Side chain swaps in an antibody Fv against an XRE-family regulator

The target was a transcriptional regulator with an XRE-family helix-turn-helix domain: MVRPKSAPPPDWVLARRAVFGARVRDARLYANLTQQAVCERSGLGRATVQEIEAGRAAPTVDTVLLLADAIGIPPGQLFE

The starting Fv was: VH: EVQLVESGGGLVQPGGSLRLSCAASGFTLSDYAMTWVRQAPGKGLEWVSVIFLTGKTYYADSVKGRFTISRHNSKNTLFLQMNSLRAEDTAVYYCARHNDDDLMDVWGQGTTVTVSS VL: DIQMTQSPSSLSASVGDRVTITCRASQSIGNQLNWYQQKPGKAPKLLIFAASSLATGAPSRFSGSGSGTDFTLTISSLQPEDFATYYCQQKSKGVTWTFGQGTKLEIK

The two are predicted to dock like this:
Amino acid sequence: MVRPKSAPPPDWVLARRAVFGARVRDARLYANLTQQAVCERSGLGRATVQEIEAGRAAPTVDTVLLLADAIGIPPGQLFE
Amino acid sequence: EVQLVESGGGLVQPGGSLRLSCAASGFTLSDYAMTWVRQAPGKGLEWVSVIFLTGKTYYADSVKGRFTISRHNSKNTLFLQMNSLRAEDTAVYYCARHNDDDLMDVWGQGTTVTVSS
Amino acid sequence: DIQMTQSPSSLSASVGDRVTITCRASQSIGNQLNWYQQKPGKAPKLLIFAASSLATGAPSRFSGSGSGTDFTLTISSLQPEDFATYYCQQKSKGVTWTFGQGTKLEIK
Repeated sequence: MVRPKSAPPPDWVLARRAVFGARVRDARLYANLTQQAVCERSGLGRATVQEIEAGRAAPTVDTVLLLADAIGIPPGQLFE
Repeated sequence: EVQLVESGGGLVQPGGSLRLSCAASGFTLSDYAMTWVRQAPGKGLEWVSVIFLTGKTYYADSVKGRFTISRHNSKNTLFLQMNSLRAEDTAVYYCARHNDDDLMDVWGQGTTVTVSS
Repeated sequence: DIQMTQSPSSLSASVGDRVTITCRASQSIGNQLNWYQQKPGKAPKLLIFAASSLATGAPSRFSGSGSGTDFTLTISSLQPEDFATYYCQQKSKGVTWTFGQGTKLEIK
């Protein structure tokens, strides 16, 4: 079933987004990086990093790649 | 407002088991990495274990295989299950919260574990 | 593993004194060094983070300096409430947190 682009995401997507956010934060903490350090390395805004980690943002593929590079992990790790 | 309260300490014989609790108030425990740190009488601080947001856990070598950190999200409570206790596990045990930048900014008051025959 | 060695292990001082406590890491840790204050029967309290940044609520008479392997905590004018044990603490990449053995600051 195809959902309209403007509709809110289904609950299972929101749950997966929350897991993704937790993985980003855990990976950053494991790497001993502050949110500011990730911003400096990635060029992303502090609010963007905060919202992603909280599971409130839907990052683009480019944003995910920039995050993974800034943290120093393969991007696939954020989905495992 | 933000508070951690440990409980469950006591006197136990070597080889015994004990479960420590850390009740959180003023914040959602599962939104933060949480840690146990211990302090033997008259000694310094020693990191024991951490549980991360995803539920992934890590342990100091001195307790690995004997201690298990866990959390119960609906109770907003962190636990440390301690098995095969030894005299050198005698300490005050603190729980601590890691802030967004991994600083231990909130600590409980500690609970005392004594392992003695 | 990275070992943290504090000097001195204890020291006596008078109210108003300038006090310096040092911490040495066995390997370079950049600026990833925190200082904690602990009074008897109480939990540790974060004082300094990132080697030199003052934690919220910490008095301005406390300062930290250093990078790499050698770090210093300075109290510019000792107050009665500053008699405590001070710990340095590092975290580098990974999940190992290591504390120094402590420096006990006593009233003279």

The site lay mostly on target helices, with Leu29 and Tyr30 offering hydrophobic surface among Arg25, Asp26 and Arg28, and with Asn32 and Thr34 in an adjoining loop. Numbering is sequential along each chain. All structures were computed, and every outcome came from comparing modelled interfaces, with nothing measured.

Round 1 swapped VH Asp100 to Gly and VL Val95 to Glu. The aspartate had salt-bridged target Arg25 and contacted Arg28 and Gln35, while the valine lay against target Tyr30. Predicted affinity decreased sharply. No reliable binding mode emerged, perhaps because a charge pair and a hydrophobic contact were removed together.

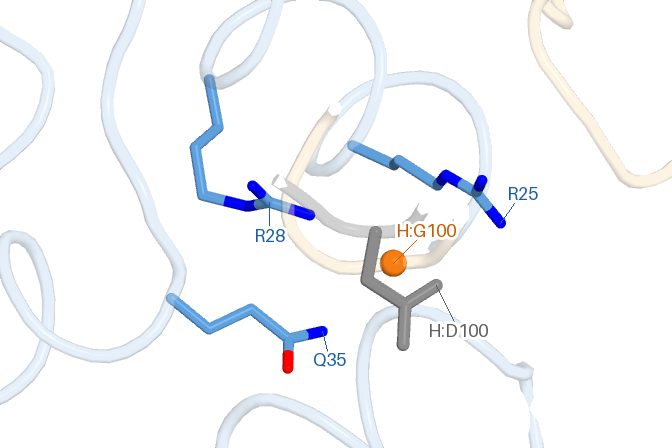
VH Asp100 to Gly, with the old side chain gray, the new one orange, and target Arg25, Arg28 and Gln35 blue. Dashes in these pictures mark polar contacts in a single prediction; the description keeps to bonds found in a majority of the models.

Round 2 changed VH Tyr58 to Ser and VH Asp100 to Tyr, replacing a ring that rested on target Tyr30 and the acid paired with target Arg25. The result was a large decrease in predicted affinity. The Fv could not be placed with confidence, and either loss could have been responsible.

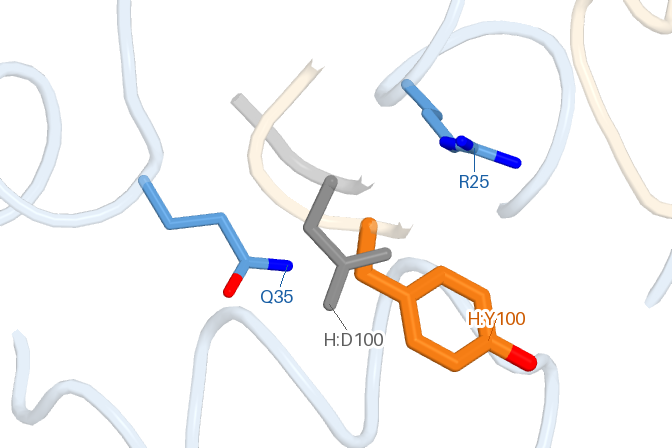
VH Asp100 to Tyr beside target Arg25 and Gln35.

Round 3 combined VH Tyr32 to Arg, VH Leu53 to Thr and VL Gln32 to Met. The tyrosine had grazed target Arg25, the leucine had covered target Ala22 and Arg25, and the glutamine had hydrogen-bonded to target Asn32. Predicted affinity decreased. The pose was uncertain, leaving charge repulsion, reduced packing and a lost hydrogen bond all possible causes.

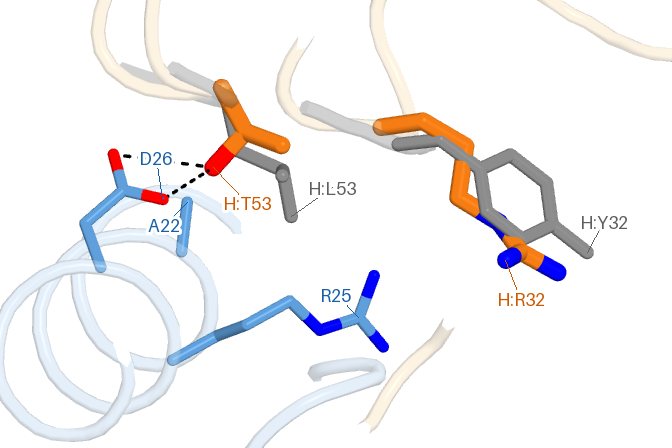
VH Leu53 to Thr and VH Tyr32 to Arg near target Ala22, Arg25 and Asp26.

Round 4 tried VH Ala33 to Val and VH Asp100 to Glu. The alanine had just reached target Leu29, and the aspartate had paired with target Arg25. Predicted affinity increased, making this the best design so far. Valine brushed target Asp26 and Leu29, while glutamate kept the backbone hydrogen bond to target Arg28 and the Gln35 contact but lacked the salt bridge. These contacts did not clearly explain the gain.

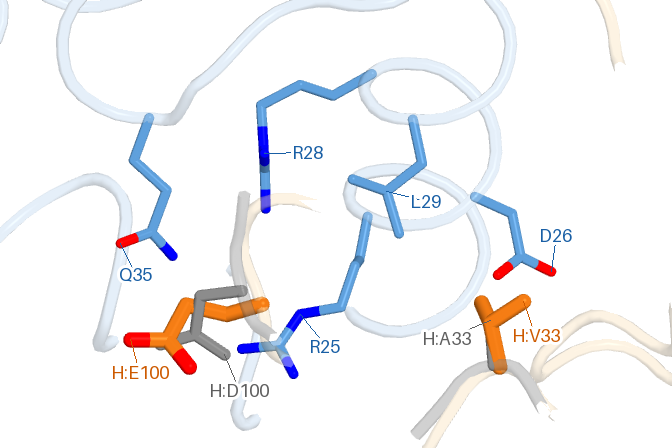
VH Asp100 to Glu and VH Ala33 to Val with target Arg25, Asp26, Arg28, Leu29 and Gln35.

Round 5 changed VL Ser92 to Thr, at a position in marginal contact with target Asn32. Predicted affinity was essentially unchanged, and serine stayed. Threonine made equally light contact, so its extra methyl apparently added little.

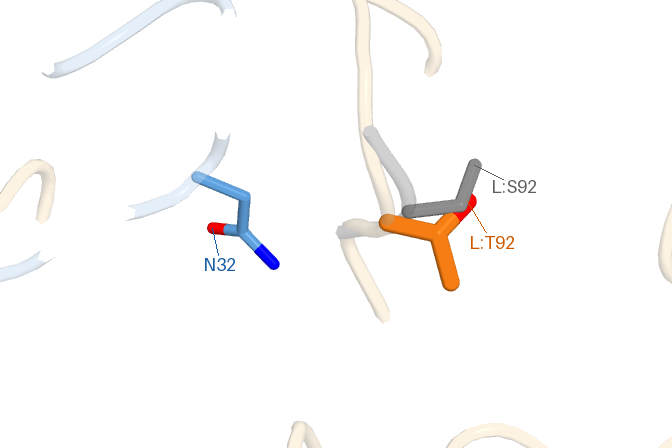
VL Ser92 to Thr beside target Asn32.

Round 6 paired VH Thr54 to Ser with VH Asp102 to Leu. The threonine had nestled against target Ala22, Arg23 and Asp26, hydrogen-bonding to the last, and the aspartate had rested on target Leu29. A steep decrease in predicted affinity followed. Serine kept the hydrogen bonds but lost the packing, suggesting that threonine's methyl mattered. However, although leucine still met target Leu29, VL Lys91 lost its bond to that residue's backbone, so the cause was not isolated.

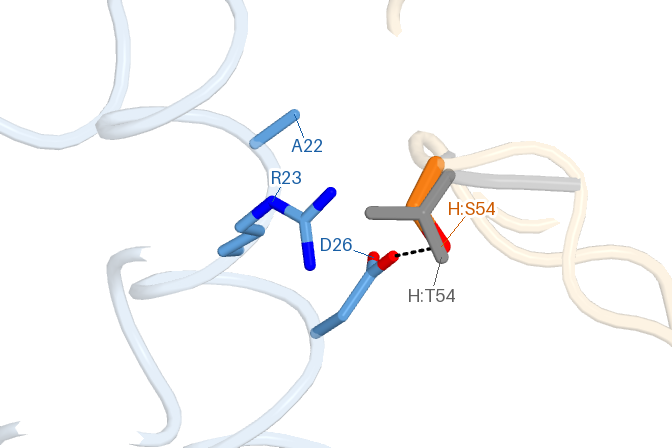
VH Thr54 to Ser with target Ala22, Arg23 and Asp26.

Round 7 swapped VH Val33 to Gln and VL Lys91 to Pro. The valine had skimmed target Asp26 and Leu29. The lysine had hydrogen-bonded to the target Leu29 backbone and, through its own backbone, to target Asn32. Predicted affinity decreased greatly, and no dependable pose remained. Proline may have distorted the loop, or glutamine may have crowded the interface.

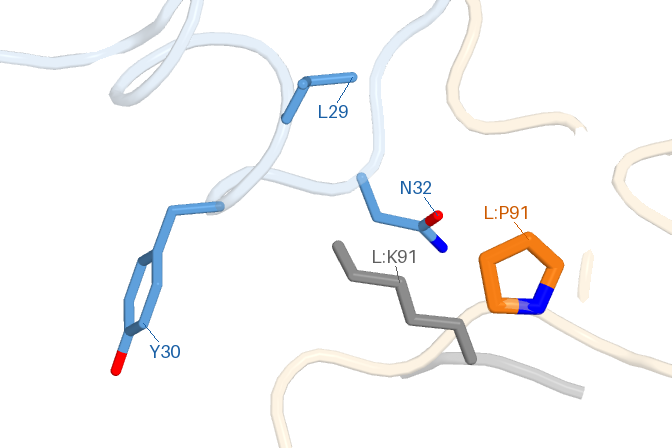
VL Lys91 to Pro near target Leu29, Tyr30 and Asn32.

Round 8 changed VH Asp105 to Glu, at a CDR-H3 position without consistent target contact. Predicted affinity increased, and the swap was kept. Glutamate made no lasting contact either, and VL Gly94 lost its backbone hydrogen bond to target Tyr30, so the contacts left the gain unexplained.

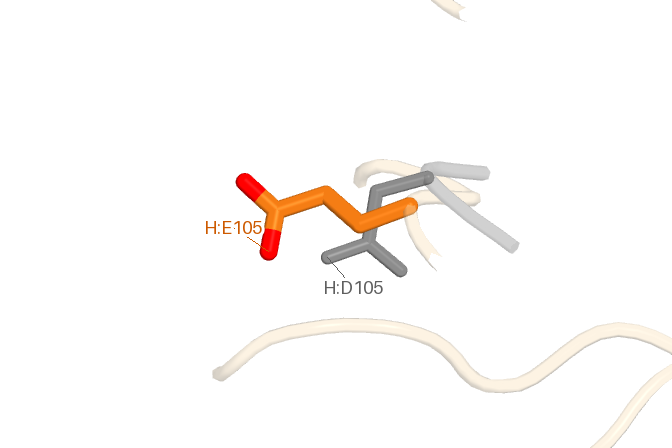
VH Asp105 to Glu, with no target residue close enough to draw.

Round 9 tried VL Ala55 to Gln and VL Thr96 to Val, where neither original residue had steadily touched the target. The pair increased predicted affinity and was carried forward. Neither new residue engaged the target, but VL Lys93 now leaned on target Ala31, possibly reflecting a small shift in CDR-L3.

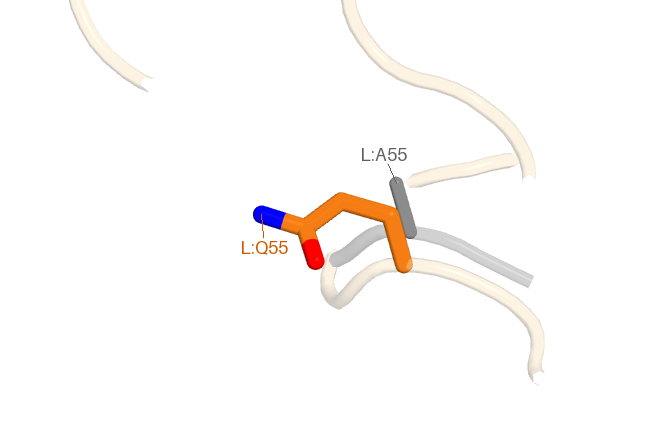
VL Ala55 to Gln, with no target residue in drawing range.

Round 10 combined VH Tyr58 to Ser with VL Lys91 to Met. The tyrosine had lain against target Tyr30, and the lysine had bonded to target Leu29 and Asn32. Predicted affinity decreased markedly. With no trustworthy pose to inspect, the missing ring and the missing amine were both plausible causes.

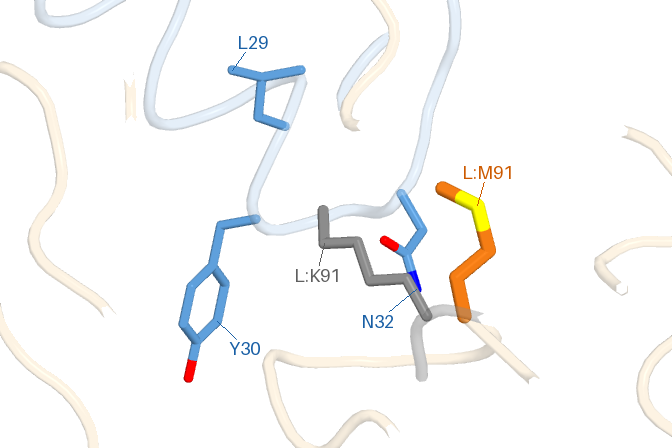
VL Lys91 to Met near target Leu29, Tyr30 and Asn32.

Round 11 made three swaps: VH Glu100 to Asp, VH Asp101 to His and VL Ser92 to Thr. The glutamate had contacted target Arg28 and Gln35, and the serine had grazed target Asn32. VH Asp101 had salt-bridged target Arg28, touched Thr34 and bonded to the Gln35 backbone. There was a large decrease in predicted affinity. VH Asp100 regained the bridge to target Arg25, and threonine remained peripheral. Histidine touched target Thr34 and bonded to Arg46 but lost the Arg28 and Gln35 interactions, while VL Gln32 lost its bond to the target Asn32 backbone. Removing an acid from such basic surroundings was a likely cause, though it was not tested alone.

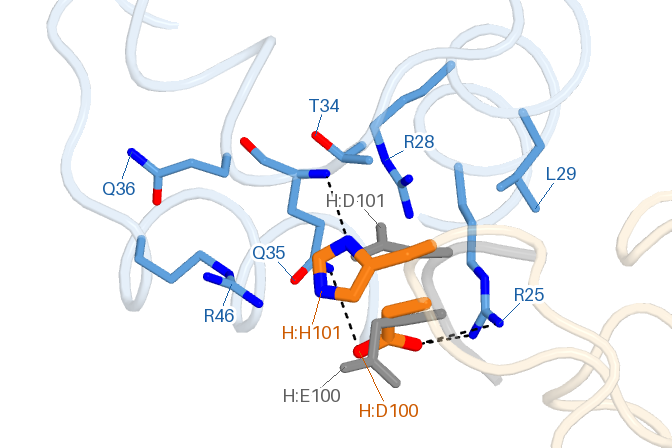
VH Asp101 to His and VH Glu100 to Asp among target residues including Arg25, Arg28, Thr34, Gln35 and Arg46.

Round 12 changed VH Asn99 to Asp, VH Asp102 to Gly and VL Gln32 to Asn. The asparagine had made no regular contact, the aspartate had rested on target Leu29, and the glutamine had bonded to the side chain and backbone of target Asn32. Predicted affinity increased, and all three joined the best design so far. VH Asp99 stayed off the target, glycine only brushed target Leu29, and VL Asn32 kept just the side chain bond. VL Lys91 also lost its bond to target Leu29. Thinner contacts did not explain the gain, though glycine may have relaxed CDR-H3.

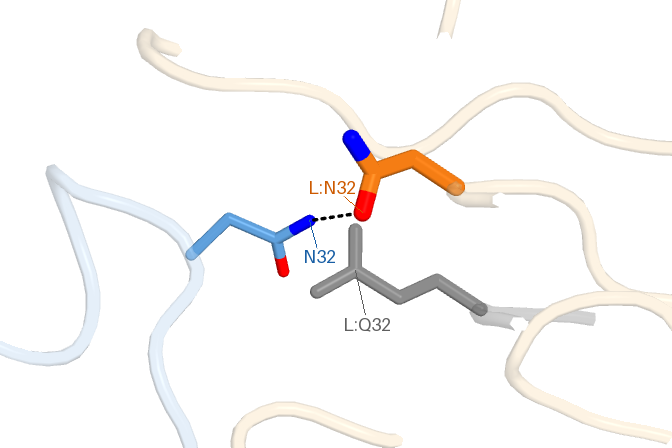
VL Gln32 to Asn beside target Asn32.

Round 13 swapped only VH Tyr58 to Arg, replacing the ring that lay on target Tyr30. Predicted affinity decreased sharply. Arginine still touched that tyrosine and even added a hydrogen bond, which suggested that a flexible, charged chain could not stand in for aromatic packing. Both rounds with serine here fitted that reading.

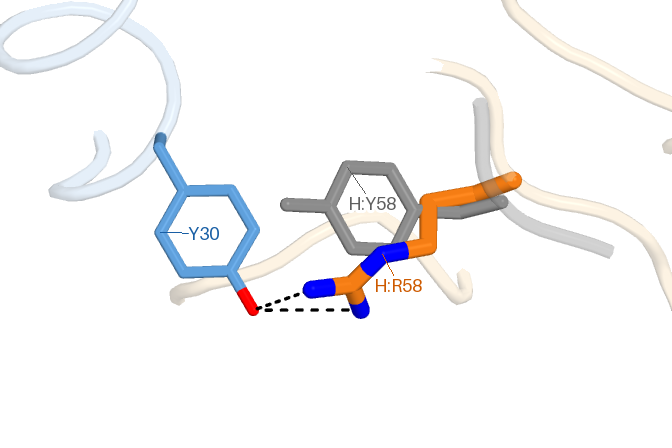
VH Tyr58 to Arg beside target Tyr30.

Round 14 tried VH Asp31 to Leu and VH Phe52 to Thr. The aspartate had lightly met target Arg25, while the phenylalanine had spanned target Asp26, Leu29 and Tyr30. These swaps greatly decreased predicted affinity. Leucine stayed marginal, and threonine offered only a hydrogen bond to target Asp26, probably a poor exchange for the ring's broad coverage.

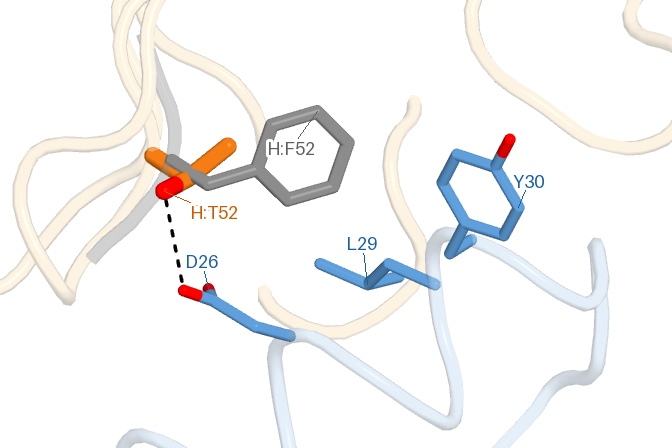
VH Phe52 to Thr with target Asp26, Leu29 and Tyr30.

Round 15 changed the same two residues, VH Asp31 to Glu beside target Arg25 and VH Phe52 to Arg over target Asp26, Leu29 and Tyr30. Predicted affinity decreased steeply. Glutamate's backbone bonded to target Arg25, and arginine salt-bridged target Asp26 and touched Tyr30. However, arginine missed target Leu29, and VH Tyr58 lost its hold on target Tyr30. New polar contacts again seemed unable to repay lost aromatic packing.

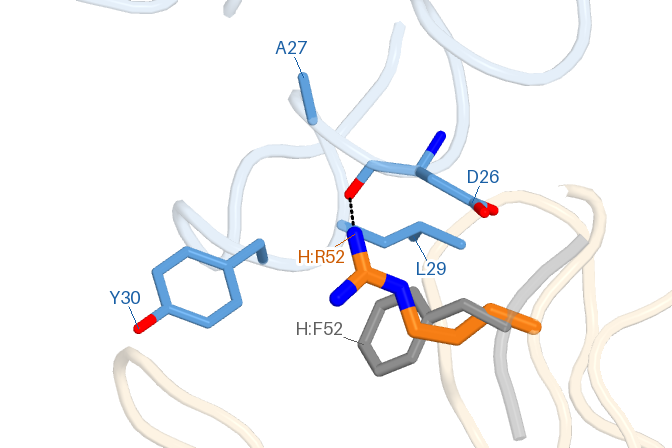
VH Phe52 to Arg with target Asp26, Ala27, Leu29 and Tyr30.

The best design overall came from round 12, with predicted affinity far above the start. It carried VH Val33, Asp99, Glu100, Gly102 and Glu105, plus VL Asn32, Gln55 and Val96: VH: EVQLVESGGGLVQPGGSLRLSCAASGFTLSDYVMTWVRQAPGKGLEWVSVIFLTGKTYYADSVKGRFTISRHNSKNTLFLQMNSLRAEDTAVYYCARHDEDGLMEVWGQGTTVTVSS VL: DIQMTQSPSSLSASVGDRVTITCRASQSIGNNLNWYQQKPGKAPKLLIFAASSLQTGAPSRFSGSGSGTDFTLTISSLQPEDFATYYCQQKSKGVVWTFGQGTKLEIK

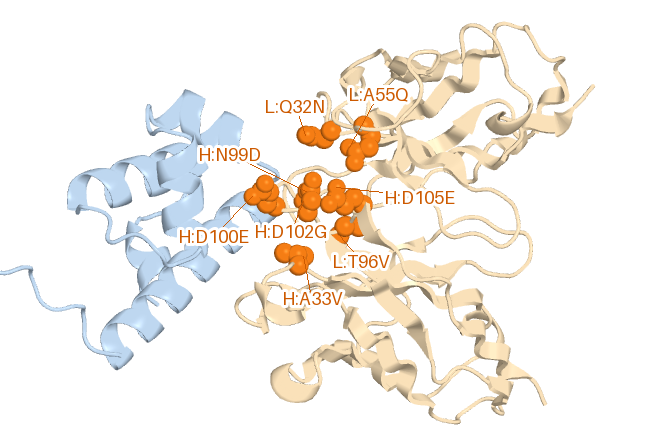
The final complex, with the target pale blue, the binder pale orange and side chains that differ from the start as orange spheres.

For this target, the predictions favored aromatic rings at VH 52 and 58, covering the hydrophobic patch of target Leu29 and Tyr30, with the cleanest evidence at 58. Beside them, VH Leu53 and Thr54 supplied packing around target Ala22 and hydrogen bonds to Asp26. Acids were favored at VH 100 and 101, which paired with target Arg25 and Arg28 in the final model. VL Asn32 and the VL Lys91 backbone bonded to target Asn32, VL Lys93 rested on target Ala31, and VL Gly94 and Val95 held target Tyr30 through a backbone bond and packing. Glycine was accommodated at VH 102, and some gains came from outside the contact surface.

The predictions argued against trading either ring for a small or charged residue, even one that added polar contacts. Less certainly, because those swaps came in groups, they also disfavored removing the acid at VH 100 or 101, trimming VH Leu53 or Thr54, and replacing VL Lys91.